# Side-chain preferences of a minibinder against a bacterial archease domain-containing protein

The starting design is a helical minibinder of 78 residues, which presents its second, third and fourth helices to a bacterial archease domain-containing protein.

Target sequence: MKKFEVLEHTADLKIKAFGKDPKELLENAMLGMYKGAGYFGEGRKIKREIEISSVDTPALLVDFLSEVLYLTETEQEVYQKIQFQECGEKHIKAALIGKKLKKIETQIKGVTYHDLEIKKLDNRWQAVVLFDI

Starting design: NPELEELIKEFKEAAVIQIGEAKTLKEALKAGWKFLQDLKFRERLYGILPDHGDAREVKQGLWEYFLFEARKEMKRRQ

A model of the two together, with the target as the first chain:
Amino acid sequence: MKKFEVLEHTADLKIKAFGKDPKELLENAMLGMYKGAGYFGEGRKIKREIEISSVDTPALLVDFLSEVLYLTETEQEVYQKIQFQECGEKHIKAALIGKKLKKIETQIKGVTYHDLEIKKLDNRWQAVVLFDI
Amino acid sequence: NPELEELIKEFKEAAVIQIGEAKTLKEALKAGWKFLQDLKFRERLYGILPDHGDAREVKQGLWEYFLFEARKEMKRRQ
């Protein structure tokens, strides 16, 4: 199954992500964000714990990606996998598994709510997220 | 909306102090992120802007402002 794709956009980075369930959707959205902006990690495995609560599911997606981006910048890490302990409609408790940040092609300024979509179609989930670059 | 304008002003005034006191970019960003994730701040923002999309846009804008100011100050010190 396709994990994500970069959509056409004039000024910013727009990613469409897919998943068979919300856990896979969150991971593929994170991977799409990194690939679309050219974040590259290398080296020994790093584990970073996170816990996030939000007011609804769209907020949770944005807050999750925002937390990942925050940690990417402050810890200089790029994450490749999520080990979920809890994943609900409004709450995530997980470990991010990644490596040391080595290269950024385009700096992401933030995760926006513009044209934000998250929906379930038949047997899978998809989301569209616009990143300010 | 005067309530929102006051909240934004308070955030920006706090940002000046927090960035000025921080010794490193990481320290500054941690302080700013903690402020935006604070329950009291979030409850006030959602109280002013019941539309969660609008509130989320304001919160994101404040973070972008903080990132810009923090990076600018750290570059100035170099």

All structures and outcomes described here come from computation, not from measurement.

Helix 2 of the binder lies against a target helix. Its W33 rests on target S66, E67 and Y70 and hydrogen-bonds to E67, its L29 meets target T74, and its K26 forms a salt bridge with target E75. From helix 4, K59, W63 and R71 reach D63, Y70 and E73 of the same target helix, respectively. Over the target's loops, binder Y46 and H52 lean on V55 and binder R56 on Y113. Binder E64 sits close to the like charge of target D132.

Each candidate carries a mutation in the binder and is compared with the current lead, the best design up to that point.

## Helix 2 and the target helix

W33H places a smaller aromatic ring where tryptophan covers target S66, E67 and Y70. Where this mutation is made, predicted affinity slips. The candidate has no reliable pose, so its contacts are unknown, but histidine probably cannot match the broad surface of the indole while also reaching E67.

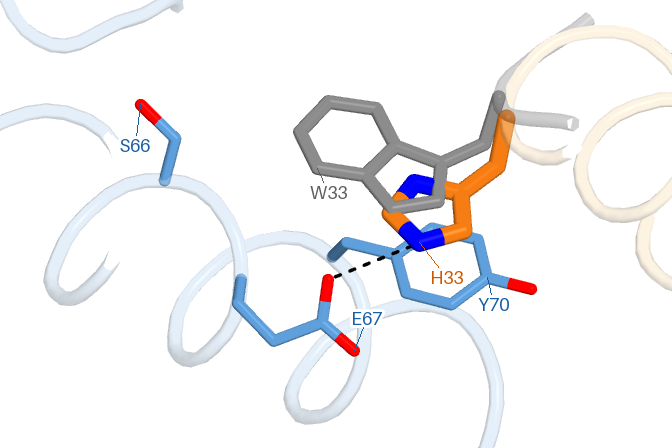
W33H beside target S66, E67 and Y70, with the old side chain in gray, the new one in orange and target residues in blue. The close-ups each come from a single predicted structure, whose polar contacts are dashed; the text follows the consensus of the predictions, so the two can differ.

K26Q removes the charge that pairs with target E75. For this variant, computed affinity declines, and the starting design remains the current lead. The binder cannot be placed with confidence, which leaves open whether the missing salt bridge or some other property of glutamine is responsible.

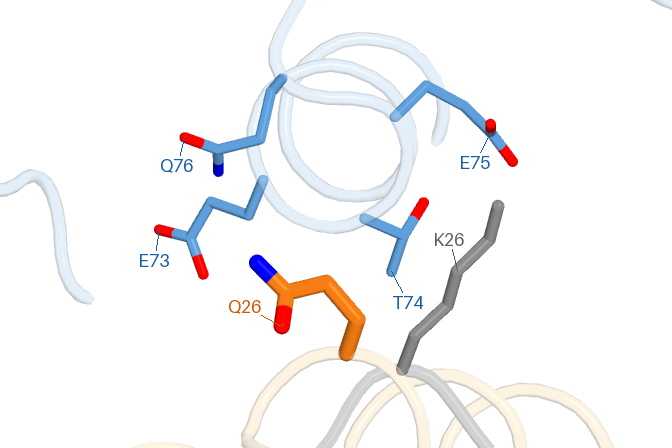
K26Q with target E73, T74, E75 and Q76.

## Helix 4 and the target loops

H52F replaces the histidine lying against target V55 with a nonpolar ring. For binding to the target, the mutation is predicted to be detrimental. No dependable pose emerges, though the nearby target D56 suggests that this site may prefer a side chain capable of polar interactions.

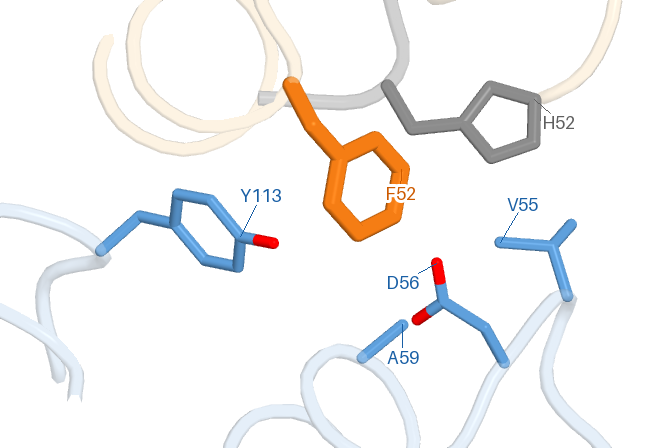
H52F with target V55, D56, A59 and Y113.

G53E adds an acidic side chain at a helix 4 glycine that makes no persistent contact with the target. One would expect this variant to bind far more tightly than the current lead. The glutamate lies against target Y113 and H114, hydrogen-bonding to the backbone of Y113 and to H114. It plausibly fastens helix 4 to this loop, and replacing a flexible glycine may also steady the helix. G53E is carried forward.

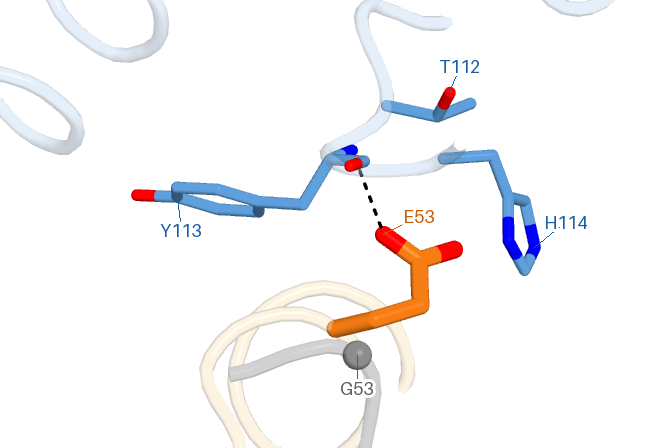
G53E with target T112, Y113 and H114.

## Helices 2 and 3 across the target helix and strand

W33R exchanges the indole on target S66, E67 and Y70 for a flexible, positively charged chain. The binder bearing it is predicted to fall far short of the current lead, and its placement is uncertain. Arginine could in principle pair with E67, but charge appears to be a poor substitute for a large, rigid ring.

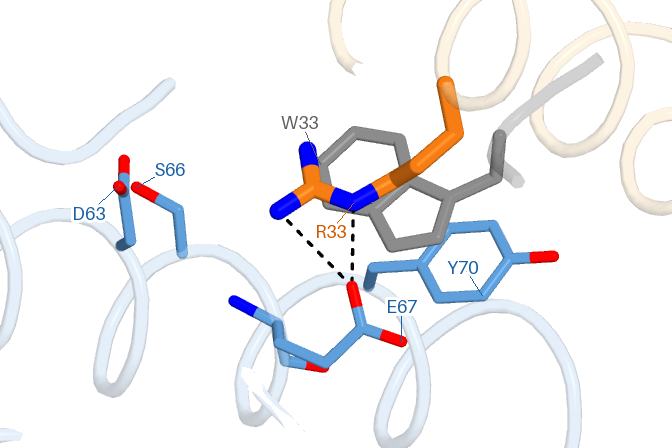
W33R with target D63, S66, E67 and Y70.

L39K puts a charge on helix 3, where leucine rests against target S53 and S54. Introduced into the binder, it severely compromises modelled affinity. There is no trustworthy pose to inspect. Lysine may be costly to shield from water here, or the leucine may help support the binder's own fold.

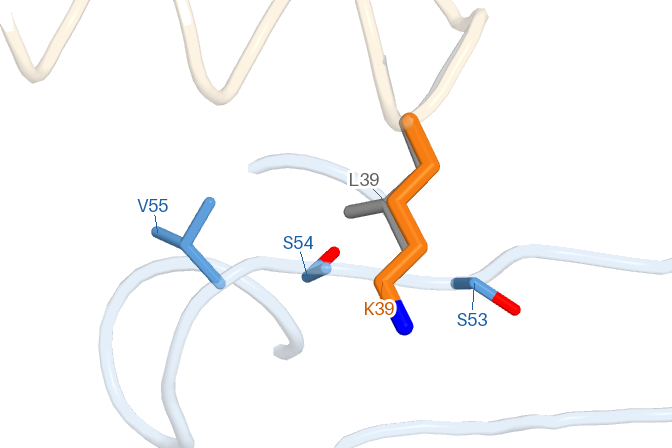
L39K with target S53, S54 and V55.

Q37M replaces a helix 2 glutamine that hydrogen-bonds to target E67. With this mutation, predicted affinity climbs steeply. Methionine settles against target D63, while the glutamine's hydrogen bond and the salt bridge from binder K59 to D63 both disappear. Close packing by a pliable nonpolar chain seems to be worth more than these polar contacts, which must compete with water. The current lead now carries G53E and Q37M.

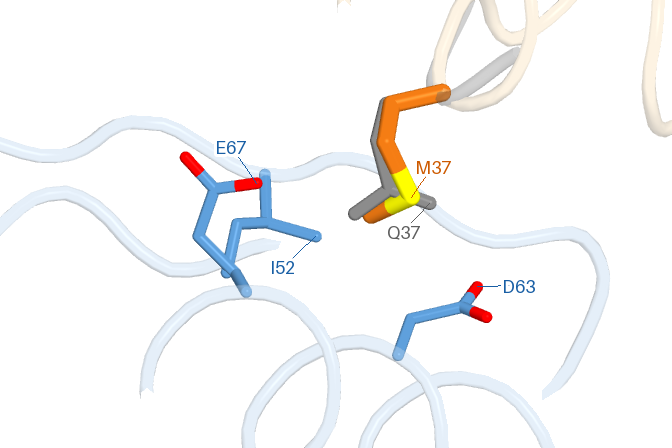
Q37M with target I52, D63 and E67.

R42K alters a helix 3 arginine that hydrogen-bonds to target S54 and the backbone of S53 and forms a salt bridge with target D63. For this variant, computed affinity improves. Lysine gives up the S54 bond but keeps the others, and binder K59 regains its salt bridge with D63. The compact ammonium group may leave more room for both lysines around that carboxylate. R42K joins the current lead.

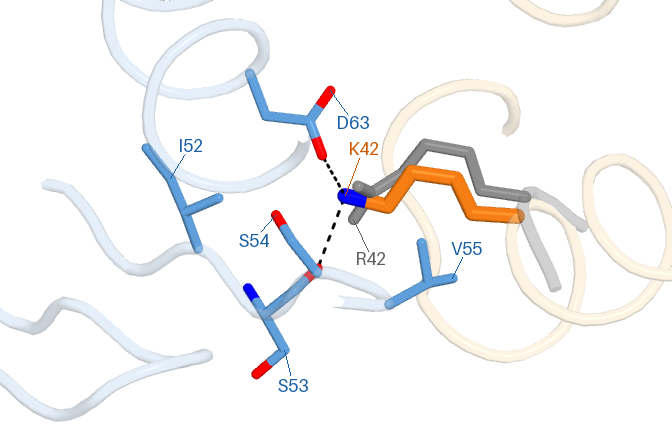
R42K with target I52, S53, S54, V55 and D63.

## The surfaces around target Y70 and D56

L29M lengthens a helix 2 side chain that, in the current lead, only grazes target Y70 and T74. The binder bearing it performs like the current lead in the predictions. Methionine sits more fully on T74, and binder Y46 gains contact with target Y113, but this packing apparently adds little. Leucine is retained.

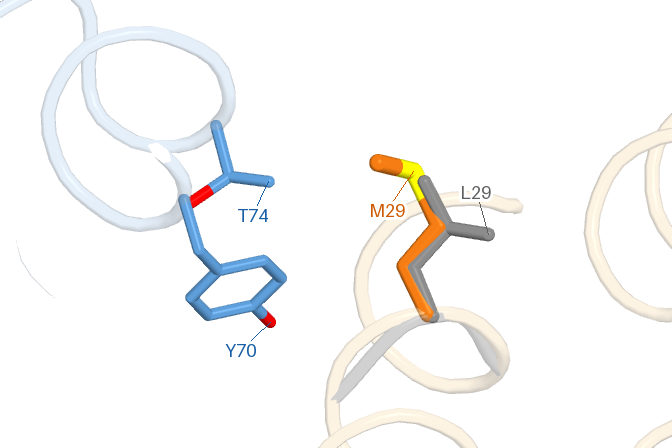
L29M with target Y70 and T74.

H52V removes a histidine that now hydrogen-bonds to target D56 and lies against both D56 and Y113. Introducing valine lowers modelled affinity. It keeps the Y113 contact but loses D56, and new packing of binder K26 on target E75 and binder L39 on target V55 does not compensate. As with phenylalanine, the lack of a polar partner for D56 is a likely cause.

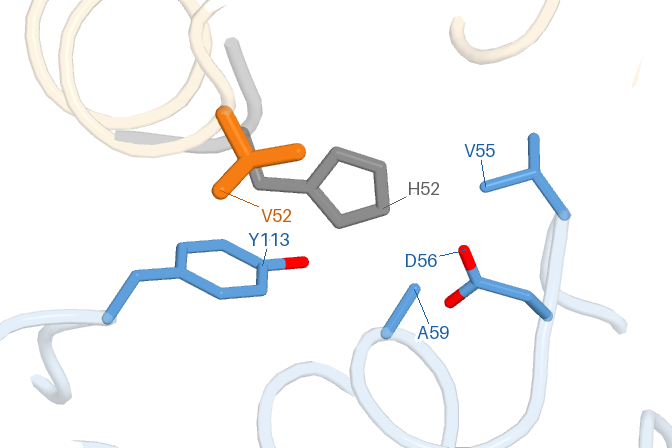
H52V with target V55, D56, A59 and Y113.

K30R changes a helix 2 residue whose backbone hydrogen-bonds to target Y70. Where it is made, predicted affinity is preserved. Arginine makes the same bond, presumably because a main-chain contact depends little on which basic side chain is attached. The mutation is not carried forward.

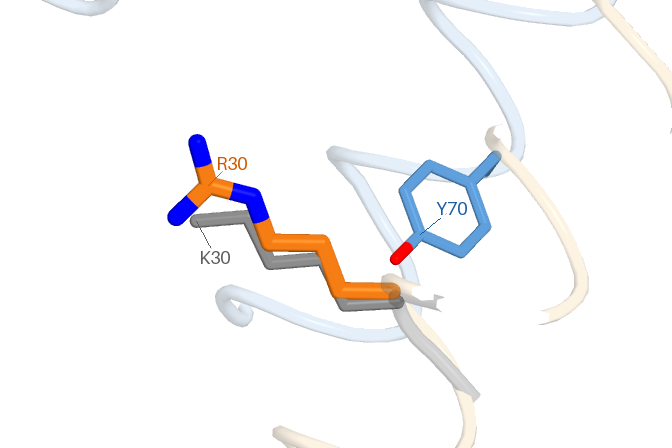
K30R with target Y70.

H52R substitutes a long, basic side chain for the histidine touching target D56 and Y113. For this variant, computed affinity holds steady. Arginine forms a salt bridge with D56 and still meets Y113. Elsewhere, binder K26 and L39 gain packing on target E75 and V55, binder R56 bonds to the backbone of target V111, and binder E53 loses its hydrogen bond to target H114. A salt bridge thus seems an adequate alternative at D56, although the current lead keeps histidine.

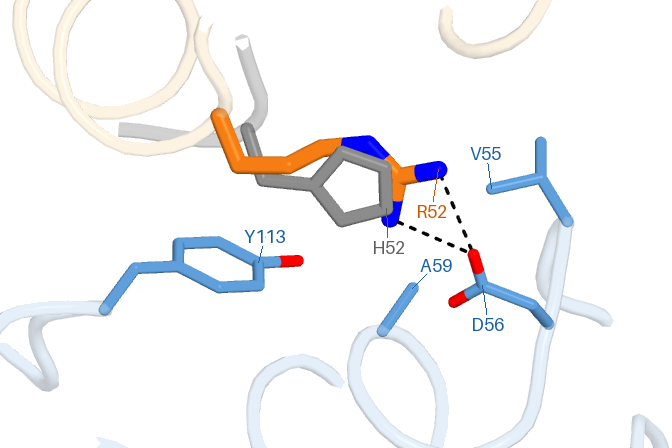
H52R with target V55, D56, A59 and Y113.

W33L puts a smaller aliphatic group in place of the tryptophan that spans target S66, E67 and Y70 and donates a hydrogen bond to E67. This candidate is expected to bind far more weakly than the current lead. Leucine reaches only Y70. Binder M37 gains contact with target E67, while binder K30 trades its backbone bond to Y70 for a salt bridge with target E75 and approaches the like charge of target R48. Together with the histidine and arginine variants, this suggests that the site needs the indole's combination of breadth and hydrogen bonding.

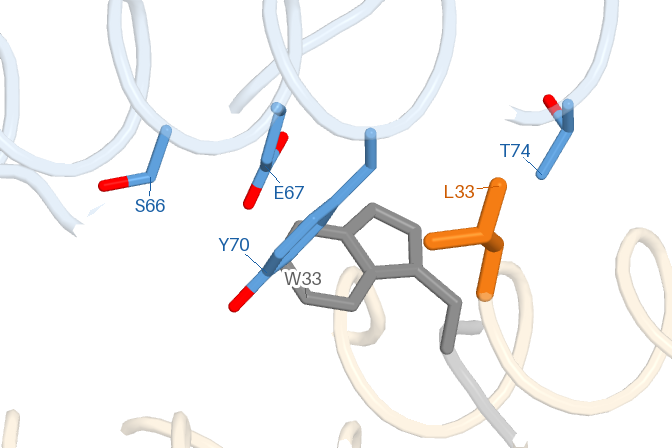
W33L with target S66, E67, Y70 and T74.

H52W enlarges the ring that hydrogen-bonds to target D56 and rests on Y113. The binder bearing it is predicted to underperform the current lead. Tryptophan covers target V55, D56 and Y113, and binder K26 gains packing on target E75, yet the bond to D56 is gone. Across the substitutions at this position, a well-placed polar interaction appears to matter more than surface coverage.

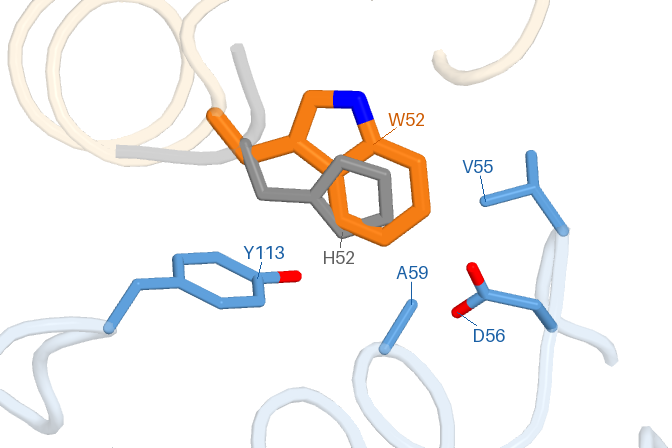
H52W with target V55, D56, A59 and Y113.

## Charged side chains facing target Y113, E75 and V55

R56L removes the charge from a helix 4 residue lying along target T112 and Y113. Introduced into the binder, it conserves modelled affinity. Leucine touches the same residues, suggesting that arginine contributes mainly through packing. Binder Y46 gains contact with Y113 and binder Q60 bonds to the backbone of target V111. These gains may offset losses at binder E53, which releases H114 and its bond to the Y113 backbone. The current lead is unchanged.

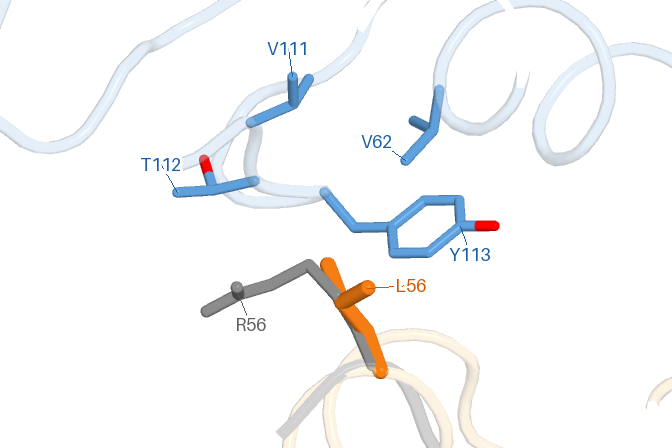
R56L with target V62, V111, T112 and Y113.

K26L makes the salt-bridge partner of target E75 nonpolar. With leucine here, predicted affinity stays about the same, and the mutation is not adopted. Leucine merely brushes target T74 and E75, but binder K30 takes over the salt bridge, giving up its backbone bond to target Y70. This may explain why K26 can be spared. Why glutamine fares worse is unresolved, particularly as it is tested in the starting design.

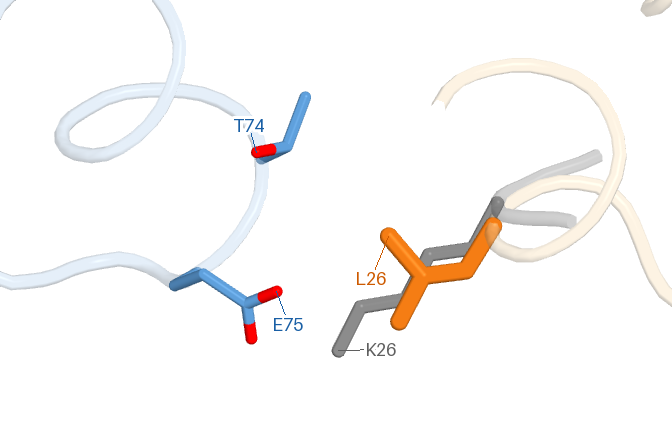
K26L with target T74 and E75.

E43A truncates a helix 3 glutamate that has only glancing contact with target V55. For binding, the mutation is predicted to be neutral. Alanine is similarly marginal, and binder R56 gains a hydrogen bond to the backbone of target V111. The glutamate probably contributes little to the interface, and it stays in place.

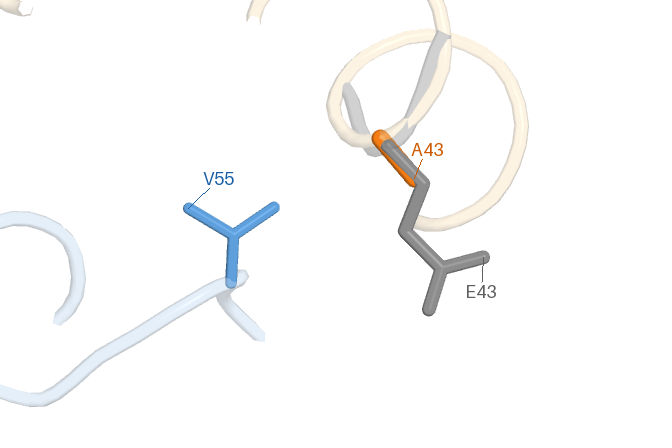
E43A with target V55.

## The interface as a whole

The best design overall combines G53E, Q37M and R42K. It ranks far above the starting design, and its interface is predicted with confidence.

Final design: NPELEELIKEFKEAAVIQIGEAKTLKEALKAGWKFLMDLKFKERLYGILPDHEDAREVKQGLWEYFLFEARKEMKRRQ

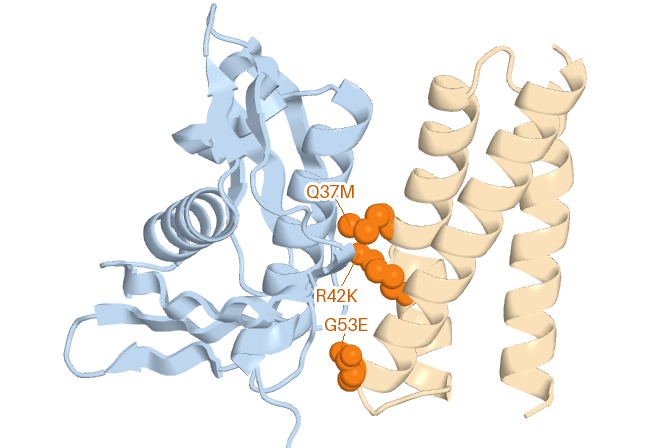
The final complex, with the target in pale blue, the binder in pale orange and the side chains changed by Q37M, R42K and G53E as orange spheres.

Along the target helix, the predictions favor tryptophan at binder position 33, covering S66, E67 and Y70 and hydrogen-bonding to E67. Around target D63, they favor methionine at binder position 37 and lysine at 42, which also holds the backbone of target S53. Binder Y46, K59 and W63 contribute contacts too, but no candidate tests alternatives to them.

At the target loops, the predictions favor glutamate at binder position 53 to engage Y113 and H114, and histidine or arginine at 52 as a polar partner for target D56. Leucine suits binder position 39, beside target S53 and S54. Binder positions 29, 30, 43 and 56 tolerate the substitutions tried, as does 26 when it becomes leucine and K30 pairs with target E75.

The changes to avoid, on these predictions, are replacing binder W33, placing phenylalanine, valine or tryptophan at 52, and introducing lysine at 39 or glutamine at 26.